The target is an anti-sigma-factor antagonist from Streptomyces.

Target sequence: MISAVPSPDDAEPPAAVPVVAEFERSGCWVVQAQGALDSDTVDPLYLAMWQAAACHDVVVLDAGAVTFGDSSFLGLLIQVHQQTRLRIAAPGTALRRLFSMAGVDAVLECHPTLEEALAAPR

Starting minibinder sequence: SAFKEAARSLIFFNRLLFKLIKEGDYSRESKEYLAEAMQNNYEYYLEEGEEELAKEQLELKEDFEKRAFN

Computed backbone of the complex, before any changes:
């Protein structure tokens, strides 16, 4: 007979955190993001990047662990771009395809690696 | 369809970029890049047989070229 014993599988995993880390390096403020970024998940990244833009002349979004983005994410990037010098580091293939189809390469500064984004001339 | 919904979202975002570029101080190179992206999207929608989406995208590109390059 199966008893009503609580299962360890009843625990919910913690929600993914879109902002992994923030730090200063090479005169830039780096915001490291992760995961799928859409209207349900983007707000913590938006807050972090907006605050960074208010305080720093150059902000680098490390997008190396970002797996998905939608129009909410794209809109965030454009807004931050208008407030500070924004660099996008290490966008993966899915993000690069999204950027190309959305046309944001017209206005955003993208670099293939974090190191290149940090080394770029002012 | 899922394709149509994604395409309409991208057309909407192209309208947002048009507005931001027109109201801002962006280089001619940036404007040309957006127009090229719109042209590529137009051709893609035609290849997919989406004539209404292609027409909407082309009209947006032409309006952008008329009003954003002057």
């Amino acid at each position: 007979m199966i008893s009503a014993v609580p299962s360890p599988d009843d625990a919910e995993p913690p929600a993914a955190v879109p902002v992994v880390a923030e730090f200063e390096r090479s005169g830039c403020w780096v915001v490291q993001a992760q995961g799928a970024l859409d209207s349900d998940t983007v707000d913590p990244l938006y807050l972090a990047m907006w605050q960074a833009a208010a305080c720093h002349d150059v902000v680098v979004l490390d997008a190396g662990a970002v797996t998905f983005g939608d129009s909410s994410f794209l809109g965030l990037l454009i807004q931050v771009h208008q407030q500070t010098r924004l660099r996008i580091a290490a966008p993966g293939t899915a993000l690069r395809r999204l950027f190309s189809m959305a046309g944001v390469d017209a206005v955003l500064e993208c670099h293939p690696t974090l190191e290149e984004a940090l080394a770029a001339p002012r | 369809s899922a394709f149509k919904e994604a395409a309409r979202s991208l057309i909407f975002f192209n309208r947002l970029l048009f507005k931001l570029i027109k109201e801002g101080d962006y280089s001619r190179e940036s404007k040309e890049y957006l127009a090229e992206a719109m042209q590529n999207n137009y051709e893609y929608y035609l290849e997919e047989g989406e004539e209404e989406l292609a027409k909407e995208q082309l009209e947006l590109k032409e309006d952008f070229e008329k009003r954003a390059f002057n």

Nothing here is measured at the bench: all structures and effects on binding are computed predictions.

The first design carries Y26→T, in a binder loop where the tyrosine rests against the target's V107. The mutation is predicted to impair binding, so the starting sequence remains the template, the best design so far and the one on which the next is built. The variant cannot be placed reliably on the target. Threonine may be too short to reach V107 from the loop.

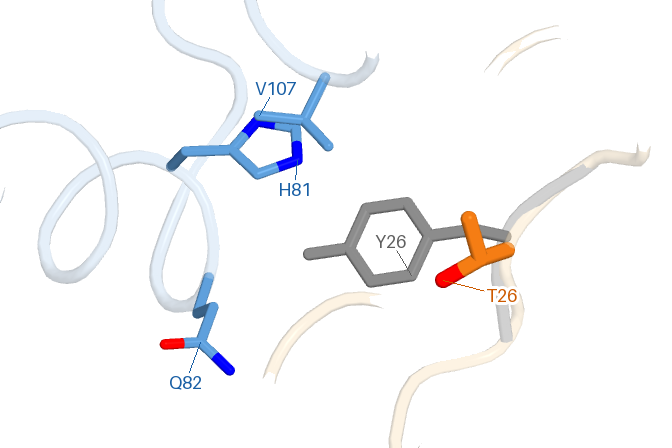
Y26→T overlaid on the template's pose near target H81, Q82 and V107, with the old side chain gray, the new one orange and target residues blue. These views use one predicted model apiece and draw its polar contacts as dashes; the text goes by what most predictions agree on, which may be fewer bonds.

In the binder's first helix, F13 lies against the target's L74 and V104. With F13→R, the prediction is impaired binding, and the phenylalanine stays. No dependable bound structure emerges. A likely reason is that arginine's charge must shed water to sit among hydrophobic side chains that offer nothing in return.

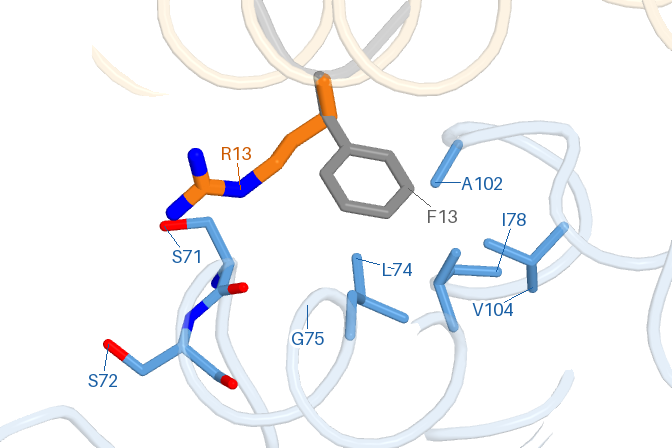
F13→R overlaid on the template's pose, with target residues including L74, I78 and V104.

N14→G removes the neighboring side chain, which hydrogen-bonds to the backbone of target A102. This too is predicted to impair binding and is set aside. The variant's position on the target is uncertain. Glycine gives up all side-chain contact and also tends to destabilize helices, so the loss cannot be assigned to the hydrogen bond alone.

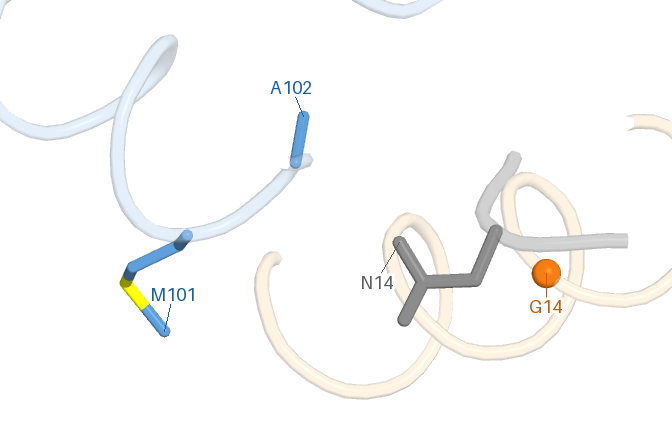
N14→G overlaid on the template's pose beside target M101 and A102.

One turn along the helix, L17→A shortens a leucine that touches the target's G103 and V104. Binding is predicted to be impaired, leaving the template unchanged. There is no trustworthy complex to inspect, but alanine's single methyl group would probably leave a gap where leucine covers nonpolar surface.

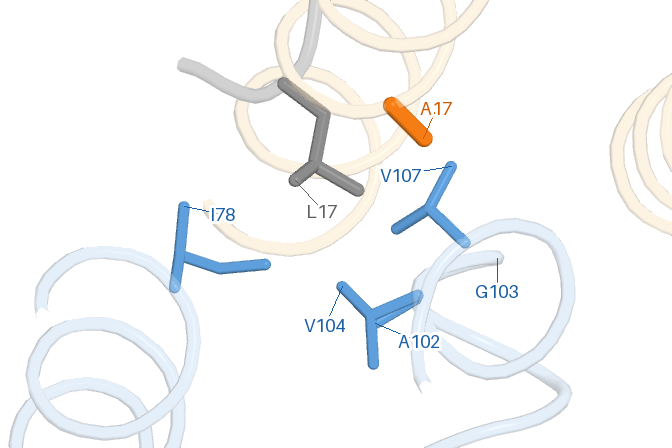
L17→A with target I78, A102, G103, V104 and V107.

Y33→R lies in the binder's second helix, where the tyrosine hydrogen-bonds to target D105 and leans on both D105 and A106. The mutation is predicted to improve binding greatly, and this design becomes the template. R33 keeps the packing, forms a salt bridge with D105, and hydrogen-bonds to the side chain and backbone of target S100. Arginine seems suited to this spot because its long stem can pack while its positive tip, rich in hydrogen-bond donors, serves several partners at once.

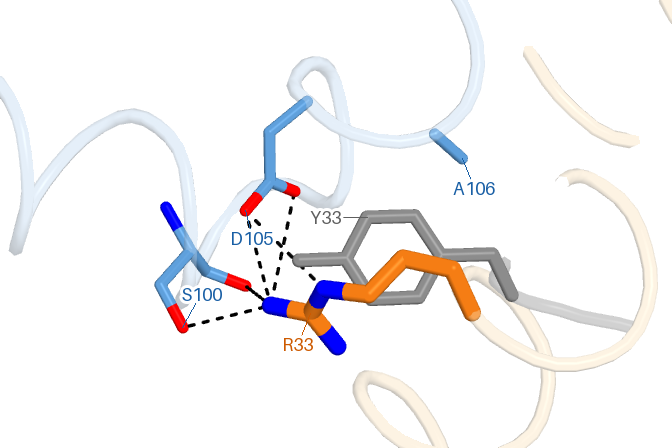
Y33→R beside target S100, D105 and A106.

In the new template, binder L17 touches target G103, V104 and V107. L17→F makes this side chain larger and aromatic. A severe impairment of binding is predicted, so leucine is kept. F17 retains those partners and adds target I78, but its neighbors shift. Binder F13 trades target S71 for I78, A102 and V104, while binder L20 and I21 both lose V107. The rigid ring may wedge the helix out of its seat, which would explain why added contacts do not help.

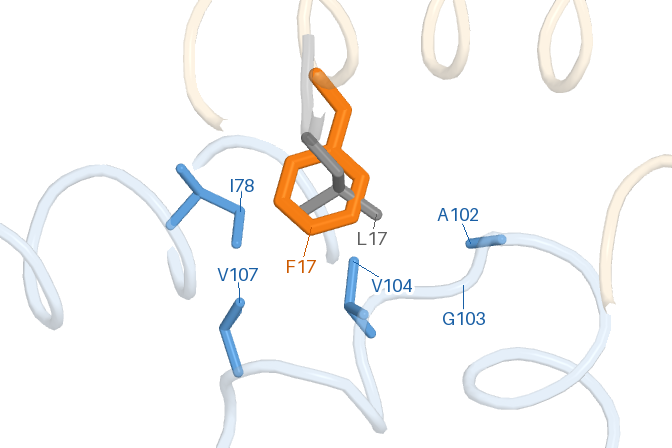
L17→F among target I78, A102, G103, V104 and V107.

Earlier in the first helix, binder L10 sits against target M101 and A102. The design with L10→K is predicted to have strongly impaired binding and is dropped. Lysine still reaches M101 but no longer touches A102. Its unbranched, charged side chain is probably a poor cover for this nonpolar patch.

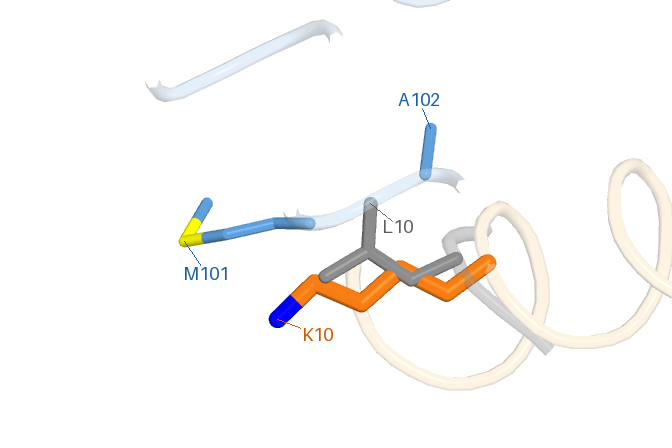
L10→K next to target M101 and A102.

L17→H puts an imidazole ring where leucine meets target G103, V104 and V107. This is predicted to impair binding sharply, and the template stands. The calculation finds no convincing way to seat the variant. Histidine is flat and polar, and its ring nitrogens plausibly lack hydrogen-bond partners between the valines.

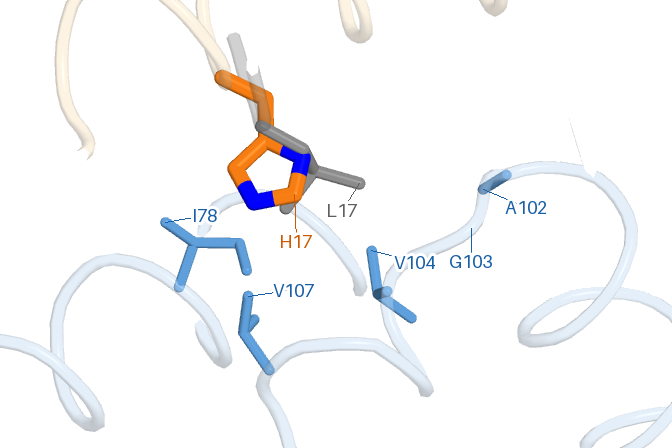
L17→H overlaid on the template's pose, with target residues including G103, V104 and V107.

The next design combines Y26→T and Y44→A. In the current template, the loop's Y26 hydrogen-bonds to target H81 as well as touching V107, whereas Y44, in the binder's second helix, makes no lasting contact. Together the mutations are predicted to impair binding heavily, and neither is kept. The bound arrangement is unresolved. Y26→T is the likelier cause, since it is unfavorable alone in the starting sequence, but a contribution from Y44→A cannot be excluded.

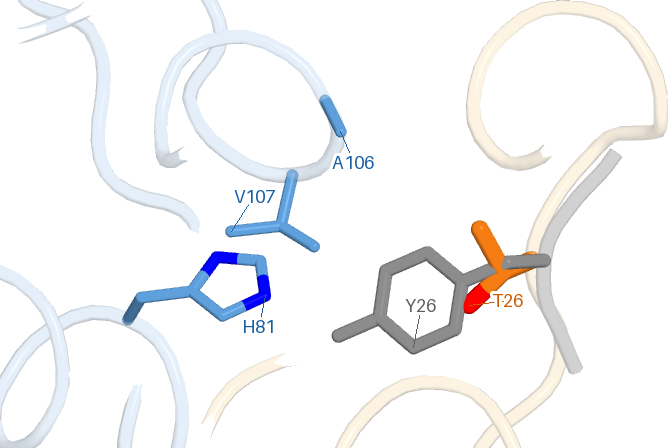
Y26→T with target H81, A106 and V107.

K22→V in the first helix is paired with Y44→R in the second. Neither original residue touches the target consistently. The pair is predicted to improve binding, and both mutations join R33 in the template. R44 now lies against target M101, while V22, like the lysine before it, has no stable partner on the target. Arginine's flexible stem may reach the methionine more easily than a ring does, although the benefit cannot be divided between mutations made only together.

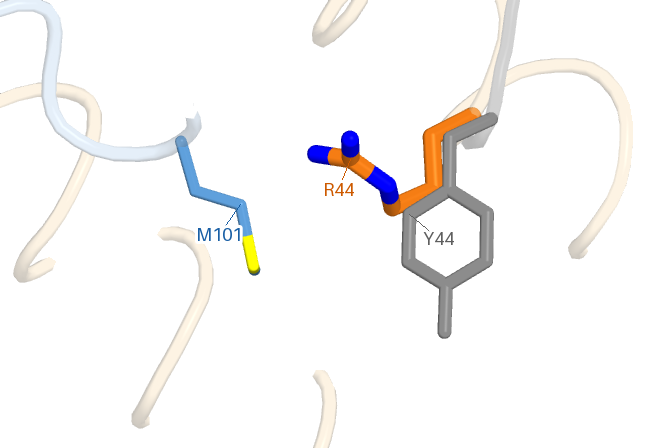
Y44→R beside target M101.

L20→Y changes a first-helix leucine that contacts target Q82 and V107. Predicted binding is greatly impaired, and L20 stays. The tyrosine keeps Q82 and picks up target I78, but lets go of V107. As with L17→F, a bulky ring gains I78 while contact with V107 is lost, which suggests that a close fit around this valine matters.

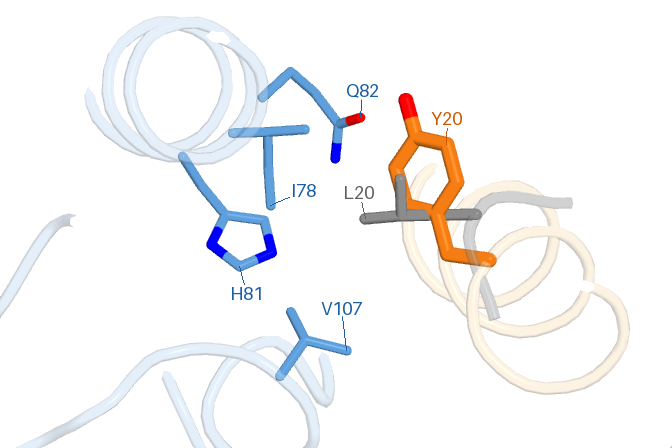
L20→Y among target I78, H81, Q82 and V107.

Binder I21, next along the helix, also rests on target V107. I21→D is predicted to impair binding severely and is not carried forward. No reliable placement is found for this design. Aspartate would bring a negative charge to a hydrophobic contact, and its weak preference for helices may add to the cost.

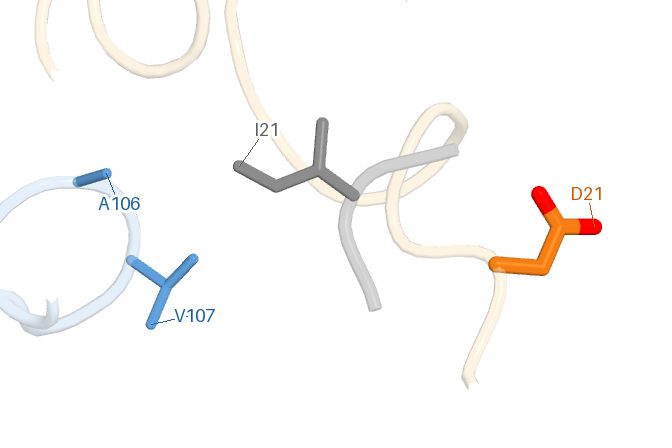
I21→D overlaid on the template's pose near target A106 and V107.

Another design joins Y26→A with N41→I. The loop tyrosine engages target H81 and V107, and N41, in the binder's second helix, hydrogen-bonds to the backbone of target M101. The predicted result is a large impairment of binding, so the template keeps both original residues. The complex is too uncertain for its contacts to be read. Neither new side chain can form a hydrogen bond, and alanine also lacks tyrosine's reach, so either mutation or both could be responsible.

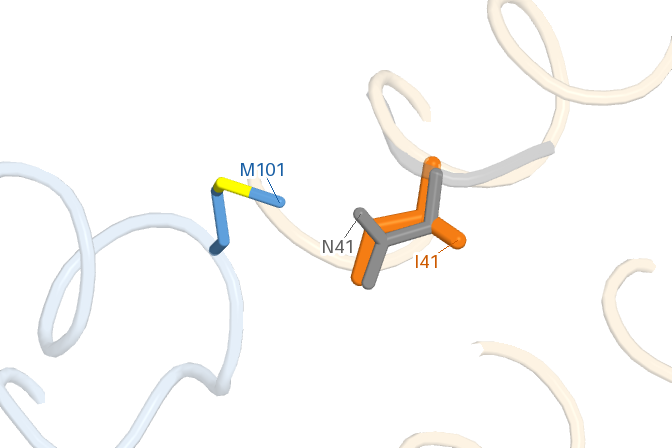
N41→I overlaid on the template's pose beside target M101.

R33→F returns a ring to the second-helix position where arginine engages target S100, D105 and A106. It is predicted to impair binding by a wide margin, and arginine is retained. F33 touches only A106, and binder S30 gains some packing on that same residue. The salt bridge and the hydrogen bonds to S100 are gone. Taken with the starting tyrosine, this suggests that the position rewards positive charge and hydrogen bonding more than bulk.

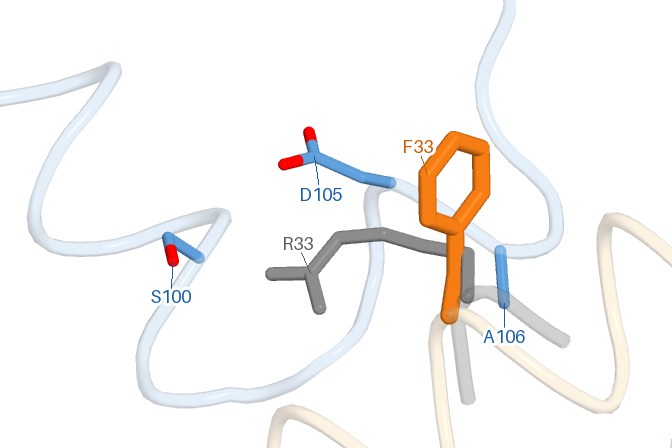
R33→F with target S100, D105 and A106.

F13→I alters a first-helix residue that, in the present template, contacts target S71, L74 and G75. Binding is predicted to improve, and I13 enters the template. The isoleucine keeps S71 and L74 and exchanges G75 for I78, and binder L17 now reaches I78 as well, without giving up V107. A smaller side chain that is still hydrophobic, unlike the arginine tried earlier, may let the helix settle more snugly.

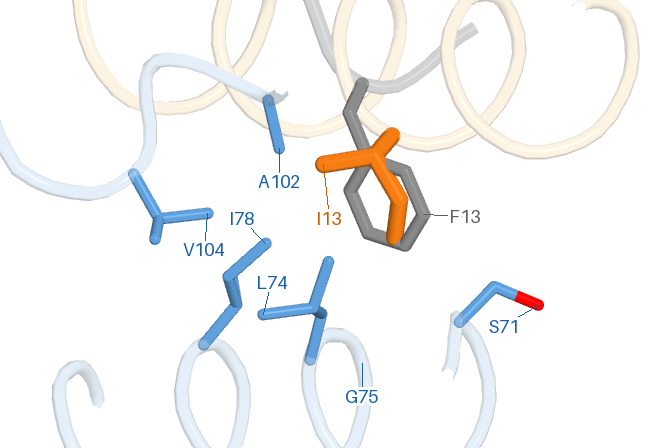
F13→I with target residues including S71, L74, G75 and I78.

N14→M and L17→M are made together in the first helix. N14 hydrogen-bonds to the backbone of target A102, and L17 touches target I78, G103, V104 and V107. The pair is predicted to leave binding essentially unchanged, so the template is not replaced. M14 packs against A102 in place of the hydrogen bond, and M17 keeps all of leucine's partners except G103. Elsewhere, binder L34 picks up G103 and binder I13 loses I78. Flexible methionine may adapt at position 17 where rings cannot, and packing may substitute for the bond at 14, though a gain at one site could also mask a loss at the other.

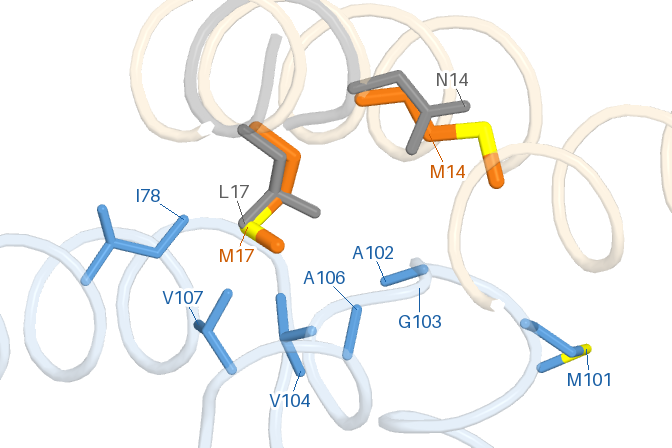
N14→M and L17→M with target residues including I78, A102, G103, V104 and V107.

The best design of the series carries F13→I, K22→V, Y33→R and Y44→R. Its interface is modelled with confidence, and its predicted binding is greatly improved over the start.

Its sequence is: SAFKEAARSLIFINRLLFKLIVEGDYSRESKERLAEAMQNNYERYLEEGEEELAKEQLELKEDFEKRAFN

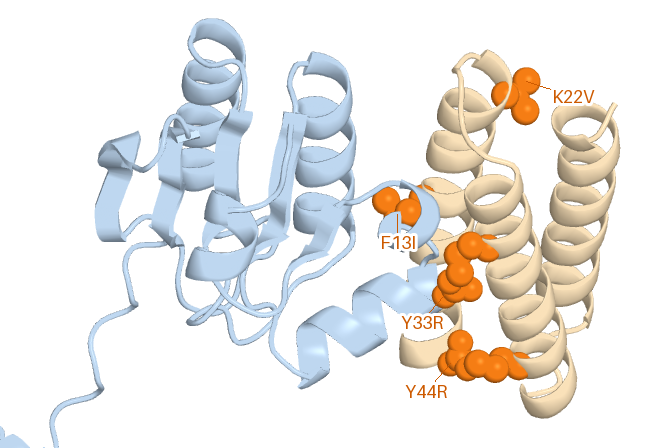
The whole final complex, with the target pale blue, the binder pale orange and the side chains that differ from the start as orange spheres.

The predictions favor a binder whose first helix lays medium-sized aliphatic side chains along the target's hydrophobic surface. Binder L10 covers target M101 and A102, binder I13 meets S71, L74 and I78, and binder L16 also touches I78. Binder L17 spans target I78, G103, V104 and V107, and binder L20 and I21 close around V107. The loop is best served by tyrosine at 26, which reaches both that valine and target H81.

Polar side chains are favored where they have specific partners. The clearest case is arginine at binder position 33, facing target D105 and S100. Binder N14, S30 and N41 hydrogen-bond to the target backbone at A106 in the case of S30, and at A102 and M101 in the case of the two asparagines, although methionine is tolerated at 14 alongside M17. Arginine at 44 adds packing on target M101, with a benefit seen only together with V22.

The predictions argue against putting charge at binder positions 10, 13 or 21, placing rings at 17 or 20, cutting back the side chains at 14, 17 or 26, and using an aromatic residue in place of arginine at 33.